Notes on Designing a Minibinder Against a YgjP-like Metallopeptidase Domain

The target is the YgjP-like metallopeptidase domain-containing protein from Nautiliaceae, and the binder is a 69-residue minibinder.

Target sequence: MDKIFFNGIEIKYKIIKKPIKHIYLRIYDSHVEVSANRFVSNDYIKKFILKHIDHIIERQKSVNYYYLFGKKYIKNGIDEKDIYKNKLPEVILPILYKYSNKMNLHPSKISFRFNKTRWGSCSYKNSISFNYYLAKLPVELIEYVVVHELAHIKHKNHGKDFWALVEEYLPDVRERRKNLRKFEKVI

Starting binder sequence: QDELIISAELWRFAMRVVDKALEIYRKTGSIEKVKEYGEKEVEKALKEFGQERAVEIMGRFALAEVRKQ

Backbone model:
């Protein structure tokens, strides 16, 4: 794997020759891959990497970090999914116990899985599923998701009665919803 | 296996264990007695439900709730 130095920073890169029209840059944790056709010189590819160097550095900082309960951590070669699988149930089950009792609403089943599109769900049979990626969020947003899914036991849609129920137990629900939208791309 | 499932029966069992663990602590003030109770209940749950991962998480959950007192 070849190297470029920029301001004392080492950028490792790999060149992939493909029958493609454009140059593509893919940024990994510890290196970049540049895909280009056979007619693009290696010198041009080096210049292309240097031209985009600030973007590469910014993206590699992001790729090297994971969030846990609203705080940023360095990956250091770990698989963050293992952390989320272990940590989320430990945090969310006490919250679920608290609000299930306070609201007197009880799920028929609780499940945890990785999900690409939703933080949580409640079936019409009151089975509640939590996304392990909830472990990325500040705890107060996890708390909101728990109350939201519990409220679906009583109100199956997002009408006035649903939001009134959520607000009864979380008076700041509007602020929590606003803050949760900031994390929608973190999934 | 990534997916964790907690049946209604296991969840109700865990909630009763938490309630009883809190009662034991209220009456005795003893974390050691709570731990003894919790270990017995984990053993019962493993025998009845299997689900080792879920049962162990529930055991830690019960102890954590007592420690908040």
């Amino acid at each position: 794997m070849d190297k470029i130095f920029f301001n004392g920073i080492e950028i490792k890169y790999k060149i992939i020759k493909k029958p493609i029209k454009h140059i593509y840059l893919r940024i990994y944790d510890s290196h970049v891959e540049v895909s280009a056709n056979r007619f693009v010189s290696n010198d041009y590819i080096k210049k292309f990497i240097l031209k985009h160097i600030d973007h590469i550095i910014e993206r590699q900082k992001s790729v090297n970090y994971y969030y846990l309960f609203g705080k940023k951590y360095i990956k250091n070669g770990i698989d963050e999914k293992d952390i989320y699988k272990n940590k989320l149930p430990e945090v969310i089950l006490p919250i679920l116990y608290k609000y299930s009792n306070k609201m007197n609403l009880h799920p028929s089943k609780i499940s945890f899985r990785f999900n690409k599109t939703r933080w949580g769900s409640c079936s019409y049979k009151n089975s509640i599923s939590f996304n392990y990626y909830l472990a990325k969020l500040p705890v107060e947003l996890i708390e909101y998701v728990v109350v939201h899914e519990l409220a679906h036991i009583k109100h199956k849609n997002h009408g006035k009665d649903f939001w009134a129920l959520v607000e009864e137990y979380l008076p700041d629900v509007r602020e929590r919803r606003k803050n949760l939208r900031k994390f929608e791309k973190v999934i | 296996q990534d997916e964790l499932i907690i049946s209604a029966e296991l969840w109700r069992f865990a909630m009763r264990v938490v309630d009883k663990a809190l009662e034991i602590y209220r009456k005795t003030g003893s974390i050691e007695k709570v731990k003894e109770y919790g270990e017995k209940e984990v053993e019962k749950a493993l025998k009845e439900f299997g689900q080792e991962r879920a049962v162990e998480i529930m055991g830690r959950f019960a102890l954590a709730e007592v420690r908040k007192q």

The site combines three surfaces of the target. One is helical, running from K85 to N101, with L93, P94, L96 and Y97 offering a greasy patch and K85 and E90 adding charge. The second is a strand, K109 to R113. The third is the loop H106 to S108. F114 and Y132 lie at the edge.

The starting binder meets this site with a short strand (L4 to I6), which pairs with the target strand, and with its first and third helices. D2 and E3 sit in the loop just before the strand. Every structure here, and every gain, loss or tie in binding, is a computational estimate, not a laboratory measurement.

Each trial mutates the incumbent, the best design so far, which at first is the starting binder.

1. Trial 1 combines M15F, on helix 1, with F61Y, on helix 3. Predicted binding is weaker, so the incumbent stays. M15 packs on the target's Y97, and F15 still does. F61 packs on L93, P94 and Y97, whereas Y61 keeps only L93 and P94. The binder's W11 also loses its contact with Y97. The likely reason is poorer packing around Y97, but the pair can't be separated.

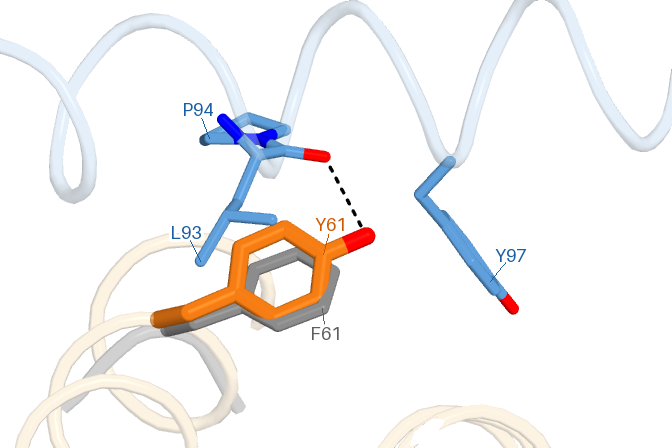
F61Y, with the old side chain in gray, the new one in orange and the target's L93, P94 and Y97 in blue. Dashes in these pictures mark polar contacts in a single prediction; the text goes by what most predictions agree on, which may be fewer bonds.

2. Trial 2 makes one mutation, D2L, in the loop before the strand. The modelled interaction gets weaker, and the incumbent stays. D2 forms a salt bridge with the target's K85, packs on K85 and F114, and makes a backbone H-bond to Y132. L2 holds none of these contacts. Leucine has no charge to offer a lysine, which probably explains the loss.

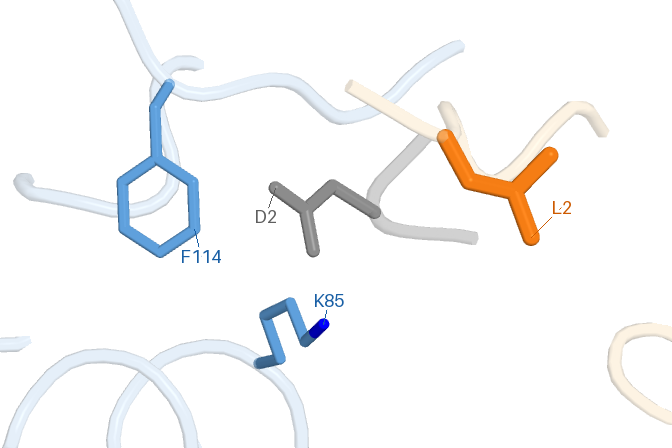
D2L, shown with the target's K85 and F114.

3. Trial 3 pairs D2V with W11M, on helix 1. This design is predicted to bind much more weakly, and it is dropped. V2 only grazes S111, F112 and R113. W11 packs on L93, L96, Y97 and I110, while M11 reaches L96 alone. The binder's E3 picks up a salt bridge with K85, yet the prediction still falls. Lost packing from the large tryptophan may contribute, though D2V changes at the same time.

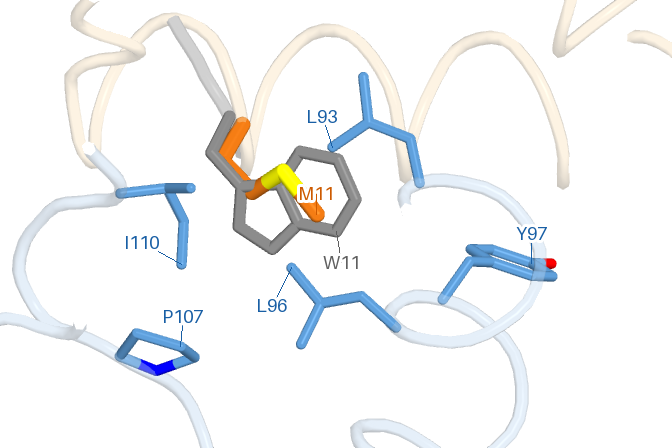
W11M, shown with the target's L93, L96, Y97, P107 and I110.

4. Trial 4 tests R53M, on helix 3. Predicted binding is reduced, and the incumbent keeps its place. The side chain of R53 H-bonds to the backbone of the target's K85 and also to Y132. M53 makes no lasting contact with the target, and the neighbouring M58 loses its packing on L93. Methionine cannot replace the arginine's H-bonds, a plausible cause of the drop.

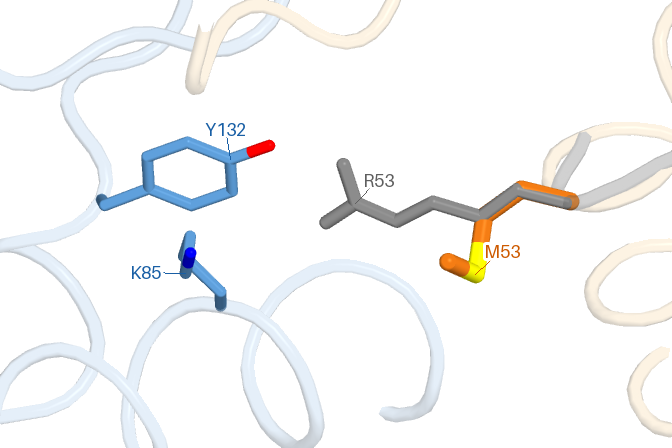
R53M, shown with the target's K85 and Y132.

5. Trial 5 reverses a charge with E65R, near the end of helix 3. Predicted binding is unchanged, so the incumbent is kept. E65 has only slight contact with P94 and Y97, while R65 packs on P94. Elsewhere, W11 and R12 gain H-bonds to the target's backbone, at L93 and P107, but I6 loses L93, V18 loses Y97 and A8 loses its backbone pairing with S108. These gains and losses may roughly cancel.

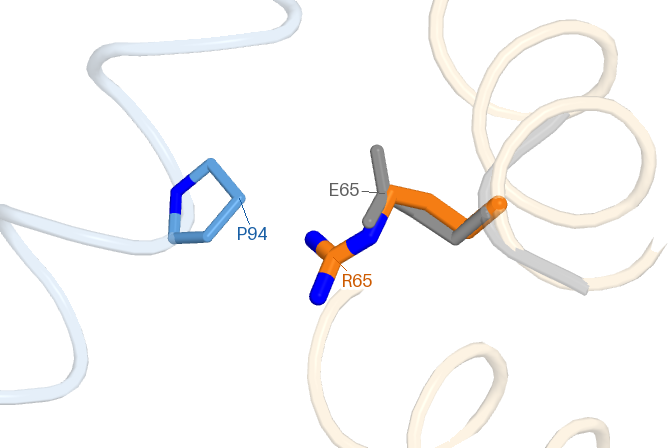
E65R, shown with the target's P94 and with the old binder laid onto the new pose.

6. Trial 6 returns to the loop with D2N. The modelled interaction is no stronger and no weaker, and the incumbent stays. N2 gives up the salt bridge with K85 and the packing on K85 and F114. It still H-bonds to K85, and its backbone H-bond to Y132 survives. A polar side chain that can still engage the lysine seems to be enough here.

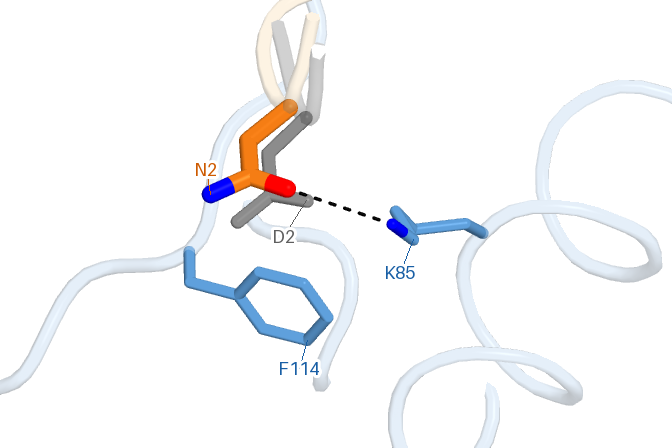
D2N, shown with the target's K85 and F114.

7. Trial 7 joins E41M, on helix 2, to I57F, on helix 3. Predicted binding is improved, and both mutations are carried forward in a new incumbent. Residue 41 has no steady contact with the target before or after. I57 packs on P89 alone, while F57 packs on N86, P89 and E90. M58 loses its contact with L93. The larger aromatic side chain covers more of the target helix, which may account for the gain, although E41M is never tested separately.

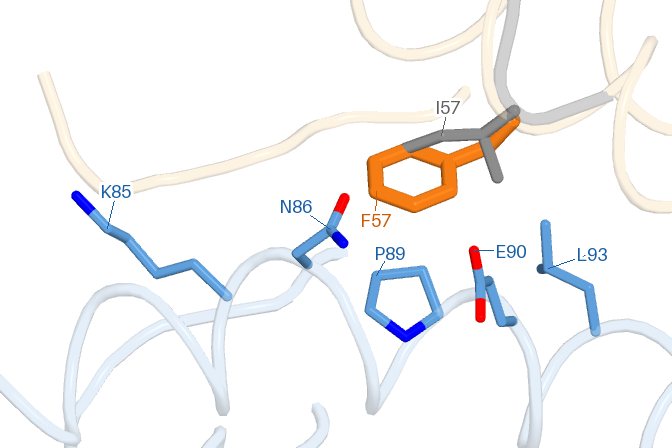
I57F, shown with the target's K85, N86, P89, E90 and L93.

8. Trial 8 adds F61M to that design, one turn further along helix 3. The new version is predicted to bind more tightly and becomes the incumbent, now carrying E41M, I57F and F61M. F61 packs on L93, P94 and Y97, and M61 keeps the first two but not Y97. The contact list is shorter, so it doesn't explain the improvement.

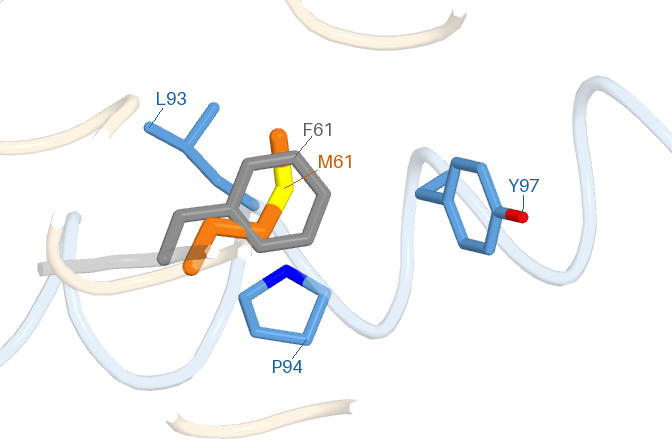
F61M, shown with the target's L93, P94 and Y97.

9. Trial 9 combines D2L with L22F, on helix 1. Predicted binding is weaker, and the incumbent stays. L2 again loses the salt bridge and packing at K85, the contact with F114 and the backbone H-bond to Y132, leaving only light contact with F112 and Y132. At position 22, leucine and phenylalanine alike just brush Y97. New contacts from E3, R60 and E65 don't rescue the design. Losing the acid beside K85 is again the likely problem, with some doubt because L22F came along.

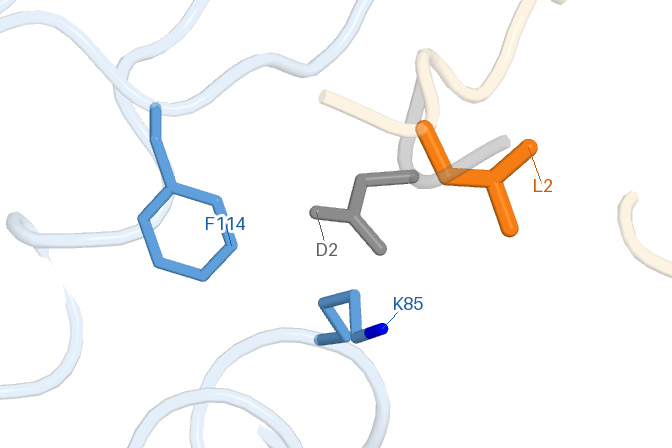
D2L in the later incumbent, shown with the target's K85 and F114.

10. Trial 10 makes L4I, in the strand, and A8V, at the start of helix 1. The modelled interaction becomes far weaker, and neither mutation is kept. L4 packs on P89 and F112 and pairs with F112 through its backbone. I4 keeps the pairing but loses the packing. V8 still packs on S108, as A8 does. Further off, D19 loses its H-bond to Y97, and R53 loses its H-bond to the backbone of K85. The altered side-chain shapes may fit less well, but the share of each mutation is unknown.

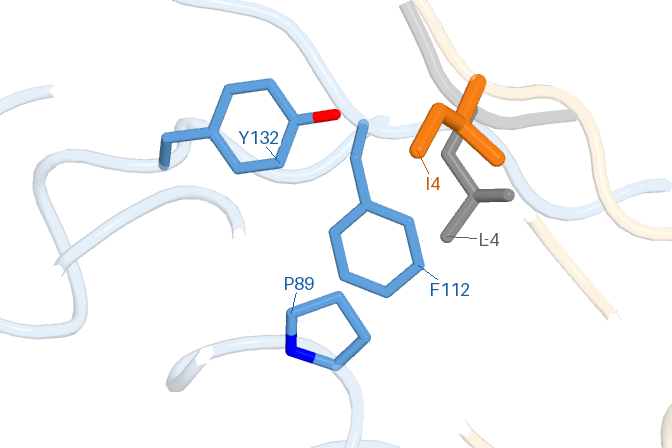
L4I, shown with the target's P89, F112 and Y132.

11. Trial 11 sets M15R beside F57W. This pair is predicted to bind more weakly, and the incumbent stands. R15 packs on Y97, as M15 does, and adds H106. W57 keeps N86, P89 and E90 and adds L93. Both positions therefore gain contacts while the prediction drops, and the contacts give no explanation.

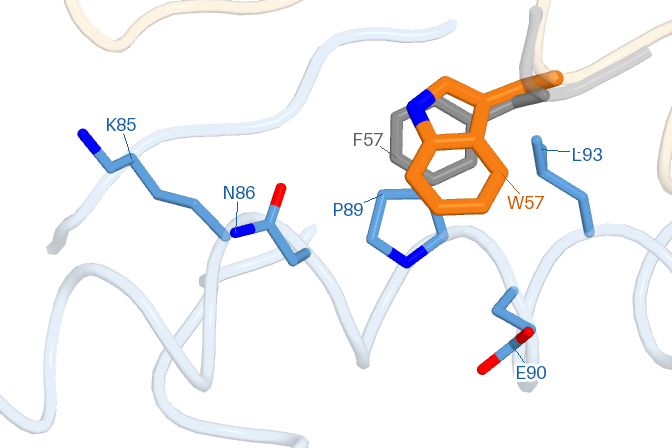
F57W, shown with the target's K85, N86, P89, E90 and L93.

12. Trial 12 tests L22E alone on helix 1. Predicted binding is reduced, and the mutation is not carried forward. L22 makes only slight contact with Y97, whereas E22 forms an H-bond to it. R60 also gains a salt bridge with E90. On paper the interface looks richer, so the contacts do not account for the decline.

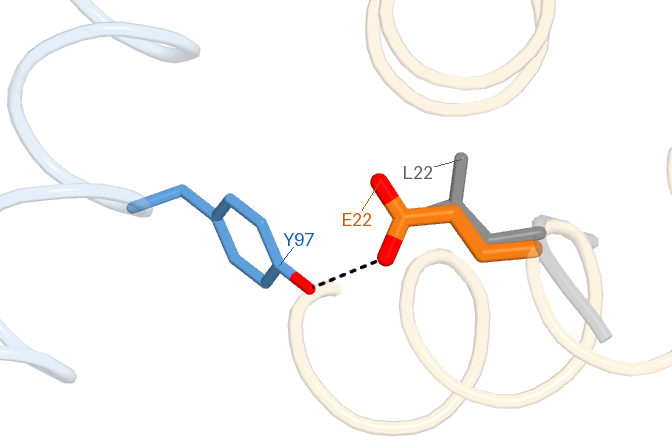
L22E, shown with the target's Y97.

13. Trial 13 changes two helix 1 residues, with A8Q and W11I. The modelled interaction gets weaker, and the incumbent remains. Q8 keeps its packing on S108 and adds a backbone H-bond there. W11 packs on L93, L96, Y97 and I110, but I11 packs only on K109 and I110. Isoleucine is smaller than tryptophan and leaves the greasy helix patch, which may be why the design suffers, though A8Q is present too.

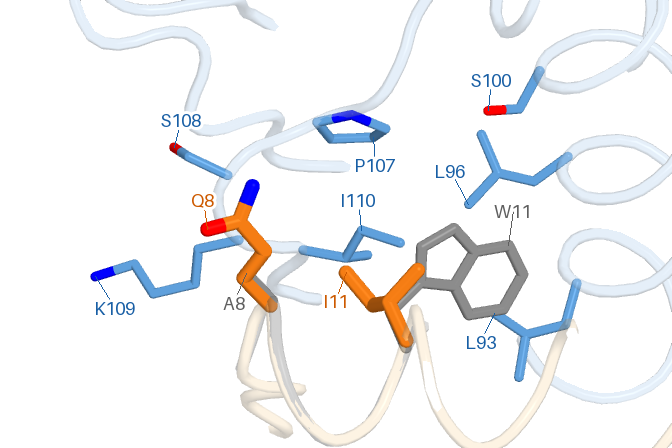
W11I and A8Q, shown with the target's L93, L96, S100, P107, S108, K109 and I110.

14. Trial 14 swaps one acid for another with D2E. Predicted binding stays level, and the incumbent is retained. E2 keeps the salt bridge with K85, the packing on it and the backbone H-bond to Y132, losing only the contact with F114. Keeping the negative charge beside K85 probably explains the tie.

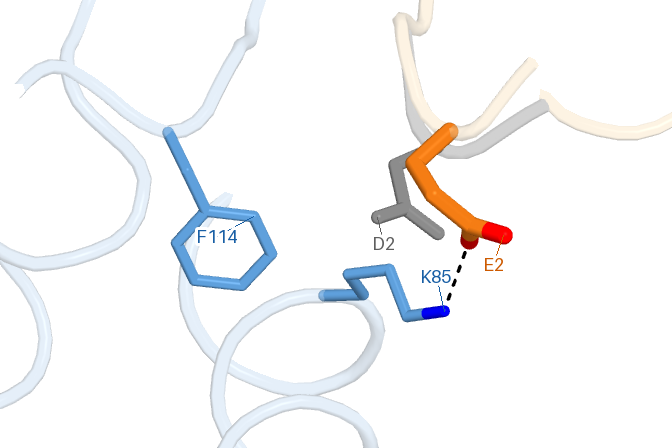
D2E, shown with the target's K85 and F114.

15. Trial 15 brings together M15F and F57N. Predicted binding is much weaker, and the incumbent stays. F15 packs on Y97 and adds N101 and H106. F57 packs on N86, P89 and E90, while N57 gives these up and touches only L93. Replacing a large aromatic residue with a small polar one may be costly here, but M15F could also contribute.

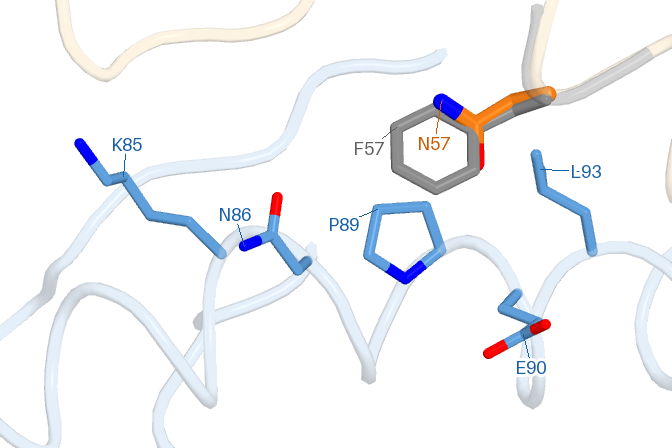
F57N, shown with the target's K85, N86, P89, E90 and L93.

16. Trial 16 trims one strand residue with I5V. The prediction shows no real change, and the incumbent is kept. I5 packs on K109, and V5 does the same. The two side chains are similar in size and equally greasy, which fits the neutral result.

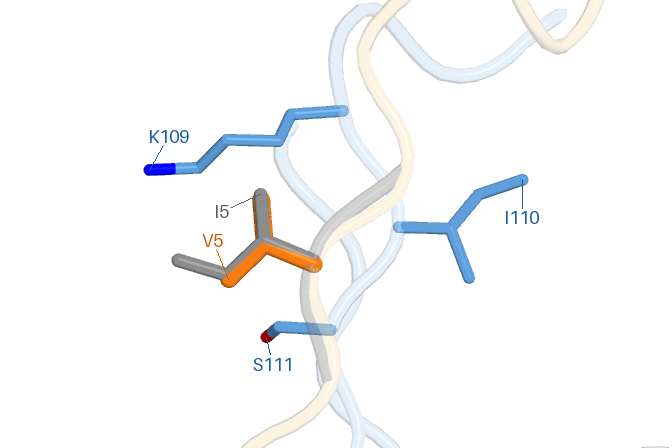
I5V, shown with the target's K109, I110 and S111.

The overall best is therefore the design from trial 8, the starting binder with E41M, I57F and F61M. Its predicted binding is far stronger than the starting design's.

Final binder sequence: QDELIISAELWRFAMRVVDKALEIYRKTGSIEKVKEYGEKMVEKALKEFGQERAVEFMGRMALAEVRKQ

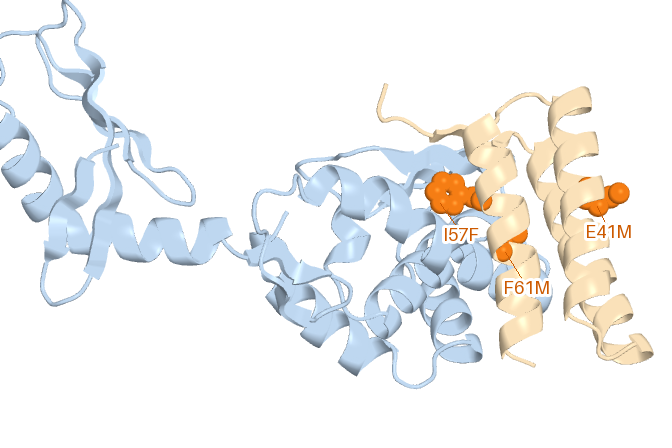
The whole final complex, with the target in pale blue, the binder in pale orange and the side chains that differ from the start as orange spheres.

What does this target want from a binder? Beside K85, the predictions favor a polar or acidic residue at position 2: aspartate, glutamate and asparagine score alike, while leucine does worse, alone and alongside L22F. Position 53 favors arginine, whose H-bonds methionine cannot supply.

Against the target helix, position 57 seems to favor phenylalanine over isoleucine, though E41M came with it. Tryptophan and asparagine fared worse there, each alongside a change at M15. Position 61 favors methionine over phenylalanine. W11 looks worth keeping for its broad packing, since both smaller replacements came with losses, though never alone. M15 is also best left in place, with the same caution.

In the strand, position 5 accepts isoleucine or valine. L4 and A8 are safer unchanged, although their mutations were always paired with others. L22 is better not made acidic, and position 65 tolerates either charge.

The main things to avoid are greasy residues facing K85, loss of the H-bonds from R53, and shrinking the large side chains that cover the target helix. A longer contact list alone is no guarantee of stronger predicted binding.